Minibinder variants against a Variovorax DUF4019 domain-containing protein

The target is a DUF4019 domain-containing protein from Variovorax.

Target sequence: MKIRPIAACLLTLATYCTAASAQDVDPGALVKAAQATVQQIDEGRAAAVWDGMSAAVKQRVSRKDFTEATARSRQSLGTPGVRYWVTVSRQQAQGTSSIPAGMYSSVEFESLVGGTKTVRELVSFRLDEDNTWRASGYTVRSDAR

Starting binder: EDNDDSGVYFKVKFKGRFVYLTVTSEKGVKKKRYDVEKEEYPPKNDDELFDFIYEKLLEIKNQ

Structure prediction before any mutation:
């Protein structure tokens, strides 16, 4: 019998030992960084976004895979409309074989394409081991309405 | 769908004139809603809005 993940819980509690530090990230600075990231993508510079990404993320996603996936996700968008932020968040991820553990922040934008199609863009950042927030992901989804 | 708050340290949603804050601390999870137009000093631009949000996050954390 082995359902005693108490050690994992203790590690999680140790990660929480200074909740105040997890709340020190300035939401406005995150939005500005995310705006800069989507601007680079708008200009066709997804490769530059990857170049500045978290090292742990780079080990899991190649430059080519990121730029091609980003181009595919952007292919249906047309000219981006004005973006409005709708969510800013910070959270701990426990990690999996495919997603590195760590502290993550994200900004979600909403915009209209062609005046009628709602698009949501999520920009993610990871706090790296040198205490620098670096980009860690970009995801697009669109509503049919 | 369900926006799972597991592992969340803070979340800020902005919809219309409302700001929704979720803050996790050692004392638990706290959620607050602010009607920014009813505040004593309503924010007039994005910079003031983010200052308001930051101030409220700190207040909730310190409760």
């Amino acid at each position: 019998m082995k359902i005693r993940p108490i050690a994992a819980c203790l590690l999680t509690l140790a990660t929480y030992c200074t909740a105040a530090s997890a709340q020190d990230v300035d939401p406005g600075a995150l939005v500005k960084a995310a705006q800069a990231t989507v601007q680079q993508i708008d200009e066709g510079r997804a490769a530059a976004v990857w170049d500045g990404m978290s090292a742990a993320v780079k080990q899991r996603v190649s430059r080519k895979d990121f730029t091609e996936a980003t181009a595919r996700s952007r292919q249906s968008l047309g000219t981006p409309g004005v973006r409005y932020w709708v969510t800013v968040s910070r959270q701990q991820a426990q990690g999996t074989s495919s997603i590195p553990a760590g502290m993550y922040s994200s900004v979600e934008f909403e915009s209209l394409v062609g005046g009628t199609k709602t698009v949501r863009e999520l920009v993610s950042f990871r706090l790296d081991e040198d205490n620098t927030w670096r980009a860690s992901g970009y995801t697009v989804r669109s509503d049919a309405r | 769908e369900d926006n799972d708050d597991s592992g969340v340290y803070f979340k800020v949603k902005f919809k219309g004139r409302f700001v929704y804050l979720t803050v996790t601390s050692e004392k638990g999870v706290k959620k607050k809603r602010y009607d920014v137009e009813k505040e004593e000093y309503p924010p007039k631009n994005d910079d003031e809005l983010f200052d308001f949000i930051y101030e409220k996050l700190l207040e909730i954390k310190n409760q």

Every structure here is predicted, and every outcome is computed from those structures rather than measured.

Q: What does Y9Q do to the starting binder?

A: It scores far below the start, which remains the parent, the design on which the next substitution is made. Tyr9, on the binder's first strand, makes a backbone hydrogen bond with target Arg90 and lies against target Arg90, Gln91, Gln92 and Met103. The glutamine variant cannot be placed reliably on the target, so the cause of the drop is unclear.

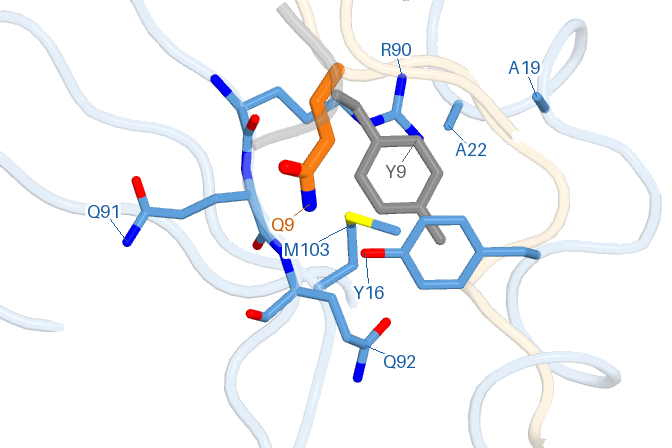
Y9Q overlaid on the parent's pose, with the old side chain gray, the new one orange and target residues, including Arg90, Gln91, Gln92 and Met103, blue. Each close-up shows one of several predicted models, with close polar atoms joined by dashes; the text counts only contacts that most of the models share.

Q: How do G7D and K61L fare together?

A: The pair is expected to hurt badly and is dropped. Binder Gly7, in a loop, makes a backbone hydrogen bond with target Gln92, while Lys61 in the binder's helix has no lasting contact. The variant's placement is uncertain. The loop may need glycine's flexibility, but either substitution could be responsible.

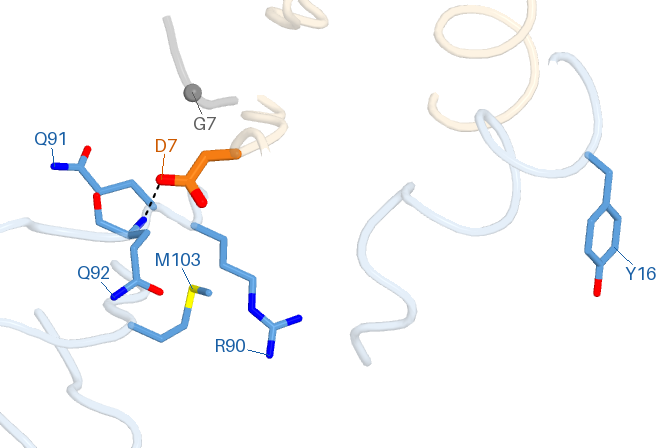
G7D near target Arg90, Gln91, Gln92 and Met103.

Q: What comes of F14K, on the binder's first strand?

A: It scores above the parent and is carried forward. Like phenylalanine, Lys14 rests against target Trp85 and pairs its backbone with target Val86, so the contacts do not explain the gain. Possibly lysine's hydrocarbon stem covers enough of the tryptophan while its charged tip suits the surrounding water.

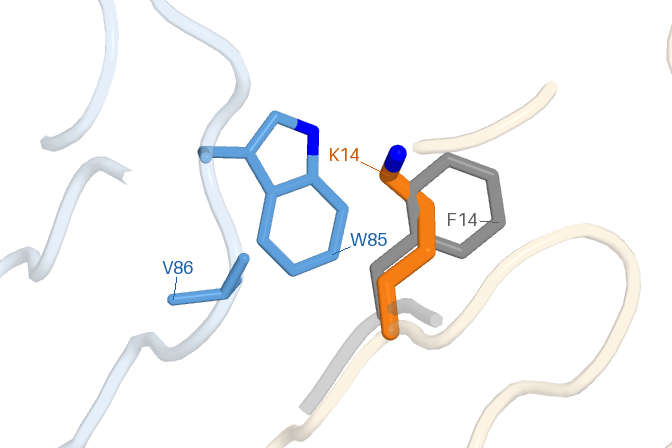
F14K beside target Trp85 and Val86, with the old binder overlaid on the new pose.

Q: Does E1D, at the binder's N-terminus, matter?

A: It scores level with the parent and is not kept. The side chain shortens but stays negative, and neither version has a steady partner on the target.

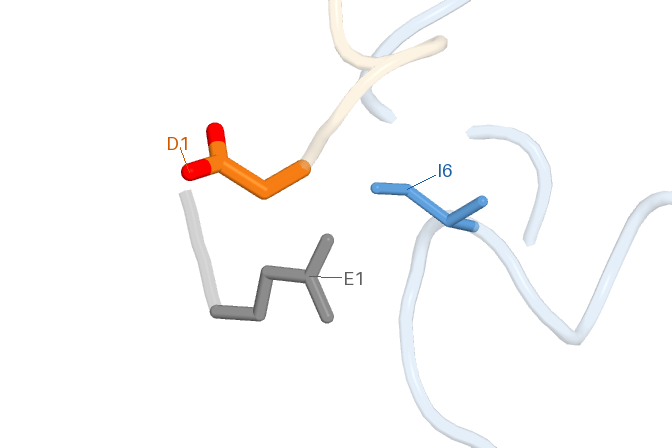
E1D with target Ile6, the old binder overlaid on the new pose.

Q: What happens with F10E?

A: The prediction hardly moves, and the parent stays. On the binder's first strand, Phe10 lies across target Val88, Ser89 and Arg90. Glutamate gives up that packing and the binder shifts, but the backbone hydrogen bond with target Arg90 survives. Strand pairing may matter more here than the ring does.

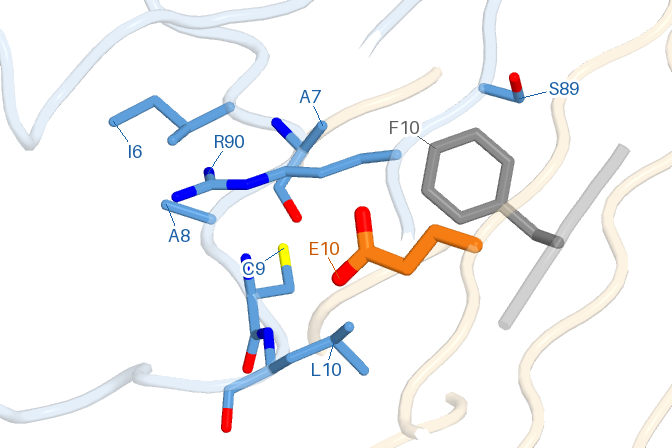
F10E with target Ser89, Arg90 and the stretch from Ile6 to Leu10.

Q: What if Y9E and F10A are made together?

A: They score about even with the parent and are set aside. Binder Ala10 keeps only its backbone bond with target Arg90. Binder Glu9 loses much of tyrosine's packing, but still touches target Met103 and forms a salt bridge and a backbone bond with Arg90. In the shifted pose, binder Gly7 bonds to the backbone of target Gln92, binder Val8 meets target Gln91, and binder Lys61 forms a salt bridge with target Asp24. These gains may offset the lost rings.

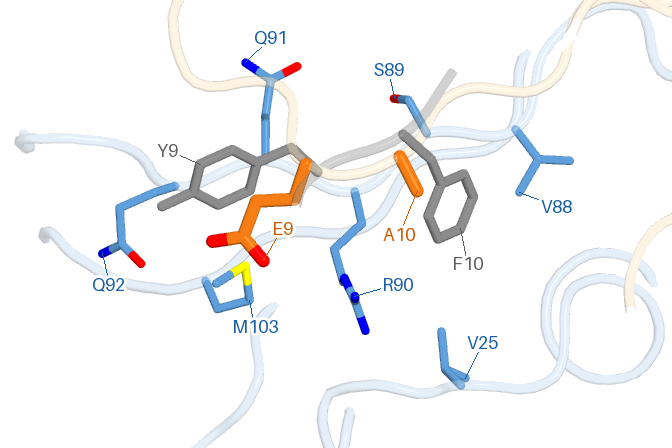
Y9E and F10A with target Val88 through Gln92 and Met103.

Q: How does the combination of D4N and F10H compare?

A: It scores below the parent, which is retained. Binder position 4, in the opening loop, has no steady contact before or after. Binder His10 still bonds to and leans on target Arg90, but loses target Val88 and Ser89 as the pose moves. Glutamate lost that packing without penalty, so this alone does not account for the drop.

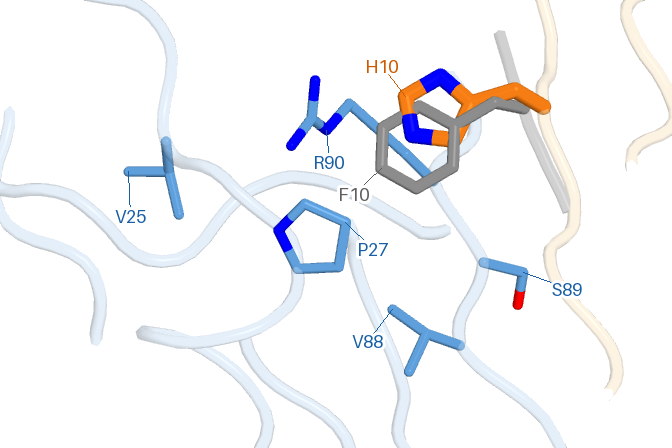
F10H among target Val25, Pro27, Val88, Ser89 and Arg90.

Q: And D4Y with K11G?

A: This pair is expected to hurt, so the parent stands. Binder Tyr4 finds no steady partner. Binder Lys11 lies over target Thr87 and Ser89, whereas glycine only grazes target Val88 and Ser89 in an altered pose. Glycine removes the side chain and tends to destabilize strands, a plausible cause that this round does not isolate.

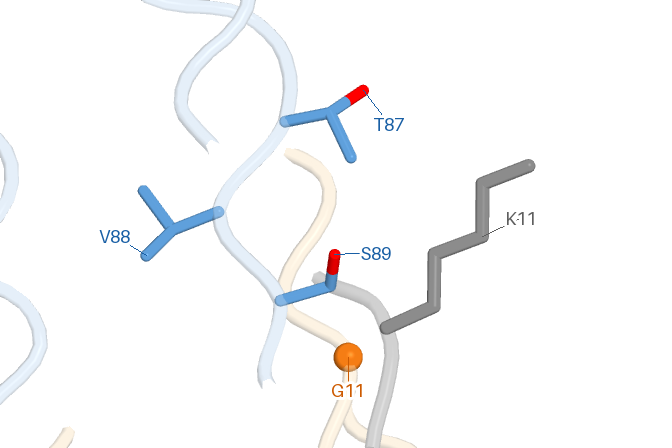
K11G opposite target Thr87, Val88 and Ser89.

Q: What is the effect of D5L, in the binder's opening loop?

A: It is expected to help, and joins F14K in the parent. Binder Asp5 touches target Gln23 and forms a salt bridge with target Arg90, but also sits near the negative charge of target Asp24. Leu5 instead uses its backbone to hydrogen bond with Asp24 and Arg90, and binder Tyr9 gains a hydrogen bond to target Gln92. Binder Asp4 now lies against target Asp24, so like charges still meet. The benefit may therefore come more from a better seated loop than from relief of repulsion.

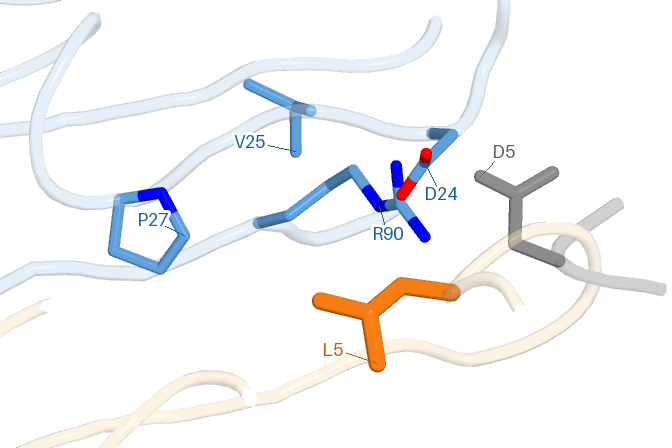
D5L near target Asp24, Val25, Pro27 and Arg90, with the old binder overlaid on the new pose.

Q: What about F18K, on the binder's second strand?

A: No real change is predicted, and Phe18 stays. Exchanging a ring for a charge is chemically drastic, but neither residue engages the target.

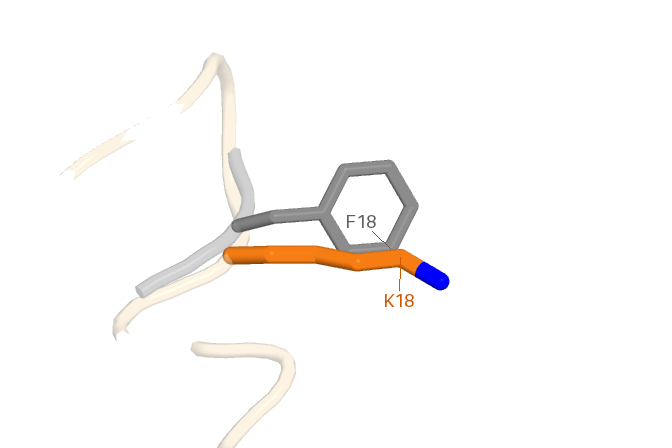
F18K, with no target residue near enough to draw.

Q: How does L5Y compare with the parent?

A: It scores below, and Leu5 stays. Binder Tyr5 merely brushes target Ala22, and the backbone bonds to target Asp24 and Arg90 disappear. As the binder moves, its Tyr9 loses the bond to target Gln92, its Phe10 leaves target Pro27, and its Tyr54 trades a hydrogen bond with target Asp24 for contact with target Val25. The bulky ring seems to seat the loop differently, so being uncharged is apparently not enough here.

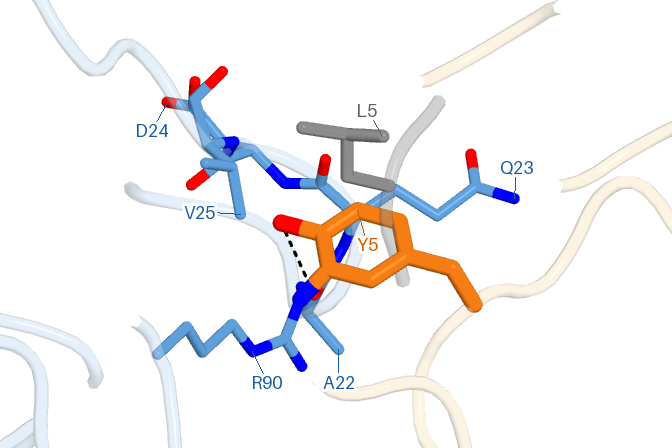
L5Y with target Ala22 through Val25 and Arg90, the old binder overlaid on the new pose.

Q: What do E1N and F50L do together?

A: The variant scores above the parent, and both substitutions are carried forward. Binder Asn1 makes no steady contact. In the binder's helix, Leu50 covers the same largely nonpolar patch as phenylalanine: target Pro27, Gly28, Val31 and Trp85. Binder Asp46 gains a hydrogen bond to target Trp85, and binder Tyr54 settles against target Pro27. A smaller hydrophobic side chain may let the helix fit more snugly, though neither substitution is tested alone.

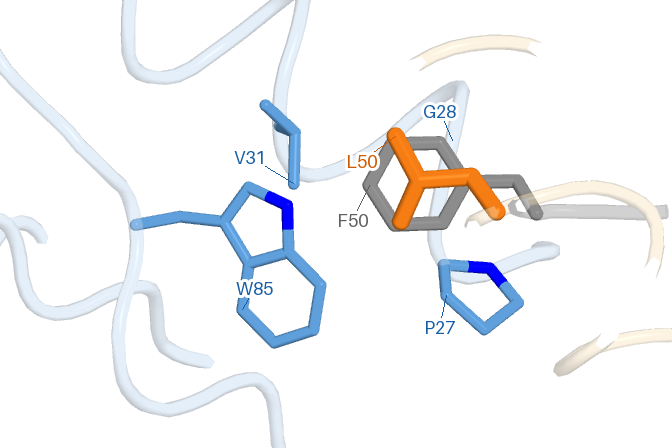
F50L against target Pro27, Gly28, Val31 and Trp85.

Q: What does D4N do on its own?

A: It roughly ties with the parent and is not adopted. Binder Asn4 still touches target Asp24 but carries no charge, suggesting that the repulsion costs little. This also points toward F10H as the cause of the earlier paired drop, although the parent was different then.

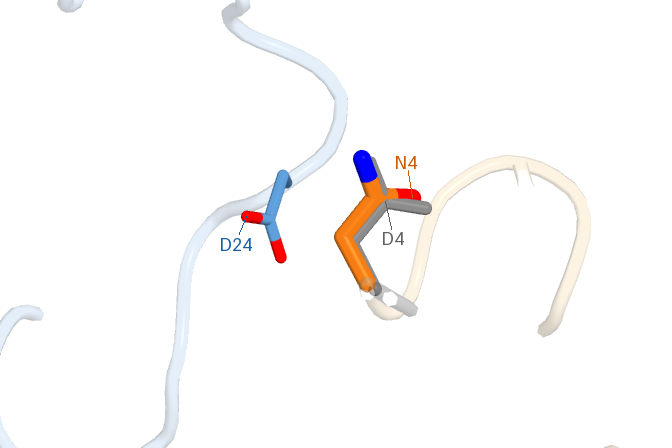
D4N beside target Asp24.

Q: What follows from I53D, in the binder's helix?

A: It is expected to hurt greatly, and Ile53 is retained. Isoleucine rests against target Trp85, while aspartate holds no steady contact. The binder shifts, and its Asp46 also loses the bond to that tryptophan. A short, charged side chain is probably a poor partner for the broad aromatic surface.

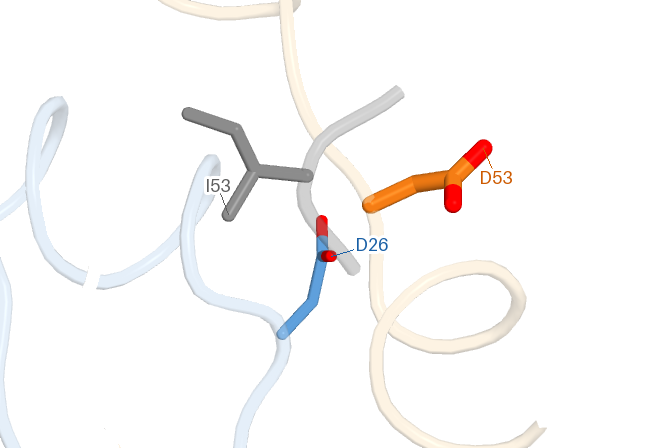
I53D with target Asp26, the old binder overlaid on the new pose.

Q: Where does L5Y with L50G rank?

A: It scores far below the parent and is discarded. This time binder Tyr5 touches and hydrogen bonds with target Val25 and Arg90, but binder Gly50 only skims target Gly28, leaving the nonpolar patch that leucine covered. Binder Asp46 loses target Trp85 and binder Asp4 leaves target Asp24, while a salt bridge appears between binder Asp47 and target Lys32. Lost helix packing probably contributes, but L5Y hurt by itself in an earlier round and may share the blame.

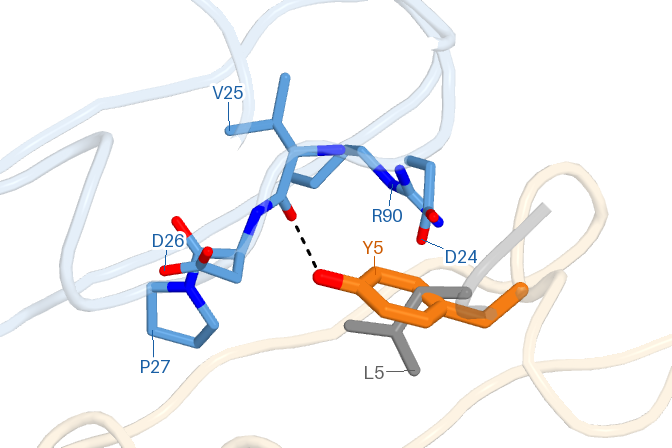
L5Y with target Asp24 through Pro27 and Arg90, the old binder overlaid on the new pose.

Q: How do S6V and Y9L fare?

A: They come out about level with the parent, which stays. In the binder's loop, Ser6 scarcely reaches target Asp24 and Arg90, whereas Val6 lies against target Gln23 and Asp24. Binder Leu9 keeps tyrosine's packing with target Arg90, Gln91, Gln92 and Met103 but loses the hydrogen bond to Gln92. A ring seems dispensable here, unless valine is masking a loss.

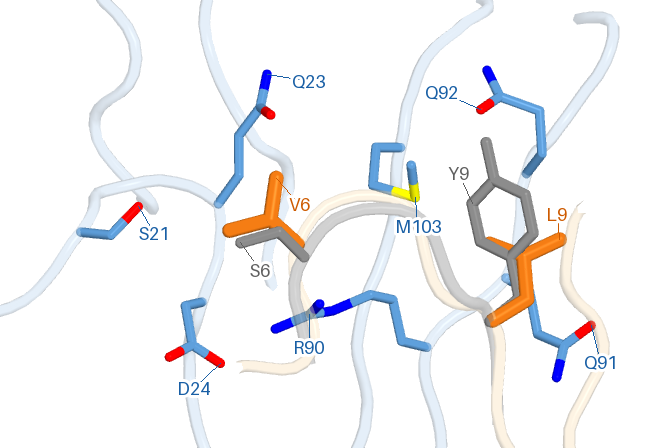
Y9L and S6V with target Gln23, Asp24, Arg90 through Gln92 and Met103.

Q: What does K11Y change?

A: It is expected neither to help nor to hurt, so Lys11 remains. Tyrosine covers target Thr87 and Ser89 as lysine does. Binder Val12 gains packing with target Val88, and binder Lys13 with target Thr87, which shows that added contacts need not improve a prediction.

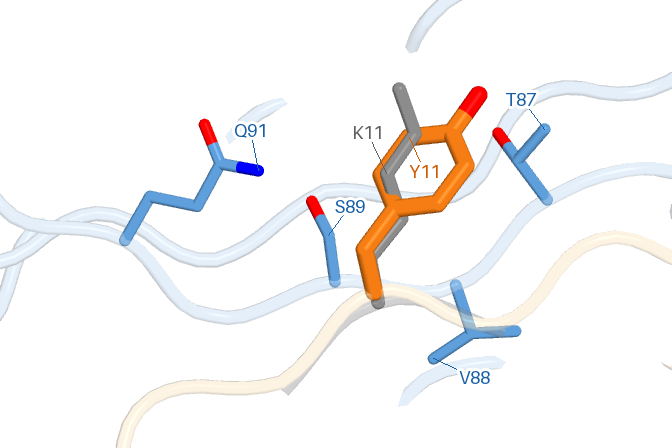
K11Y opposite target Thr87, Val88, Ser89 and Gln91.

Q: What is the result of L5A with I53H?

A: The pair scores far below the parent and is not kept. Neither new residue holds a steady contact, so binder position 5 loses target Asp24 and Arg90, and position 53 loses target Trp85. Binder Tyr9, Tyr54 and Leu57 also lose interactions with target Gln92, Asp24 and Pro27, respectively. The result echoes I53D and fits a need for nonpolar packing there, but the share due to L5A is unknown.

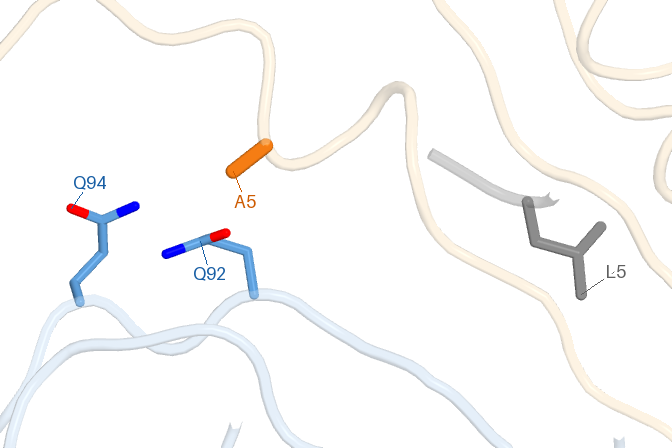
L5A with target Gln92 and Gln94, the old binder overlaid on the new pose.

The best design of the series carries E1N, D5L, F14K and F50L. It scores far above the start, and its interface is predicted with confidence.

Final binder: NDNDLSGVYFKVKKKGRFVYLTVTSEKGVKKKRYDVEKEEYPPKNDDELLDFIYEKLLEIKNQ

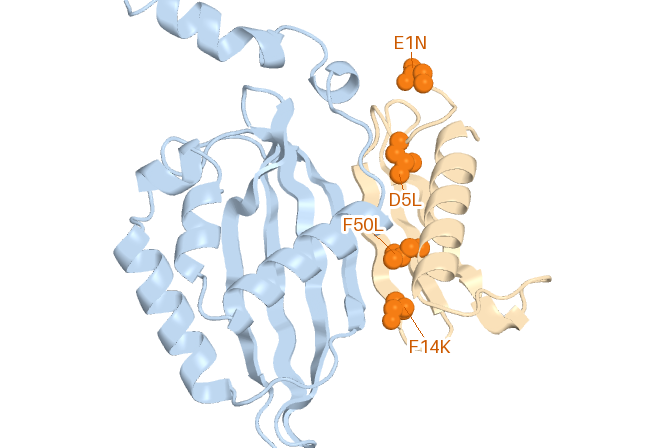
The final complex, with the target pale blue, the binder pale orange and side chains that differ from the start as orange spheres.

The predictions favor a binder whose first strand pairs with the target's, through backbone bonds from binder positions 10, 12 and 14 to target Arg90, Val88 and Val86. Side chains along this binder strand have some latitude. Lysine is preferred to phenylalanine at 14, lysine or tyrosine serves at 11, and phenylalanine or glutamate at 10. Tyrosine at 9 packs broadly, with leucine and glutamate tolerated in the pairs tested. In the binder's loop, leucine is the favored residue at 5, where its backbone reaches target Asp24 and Arg90.

They also favor medium-sized hydrophobic side chains on the binder's helix, with Leu50, Ile53 and Leu57 covering the patch formed by target Pro27, Gly28, Val31 and Trp85. The clearest things to avoid in the binder are aspartate at 53, glutamine at 9 and tyrosine at 5. Paired substitutions also cast doubt on glycine at 11 or 50, histidine at 10 or 53, and aspartate at 7.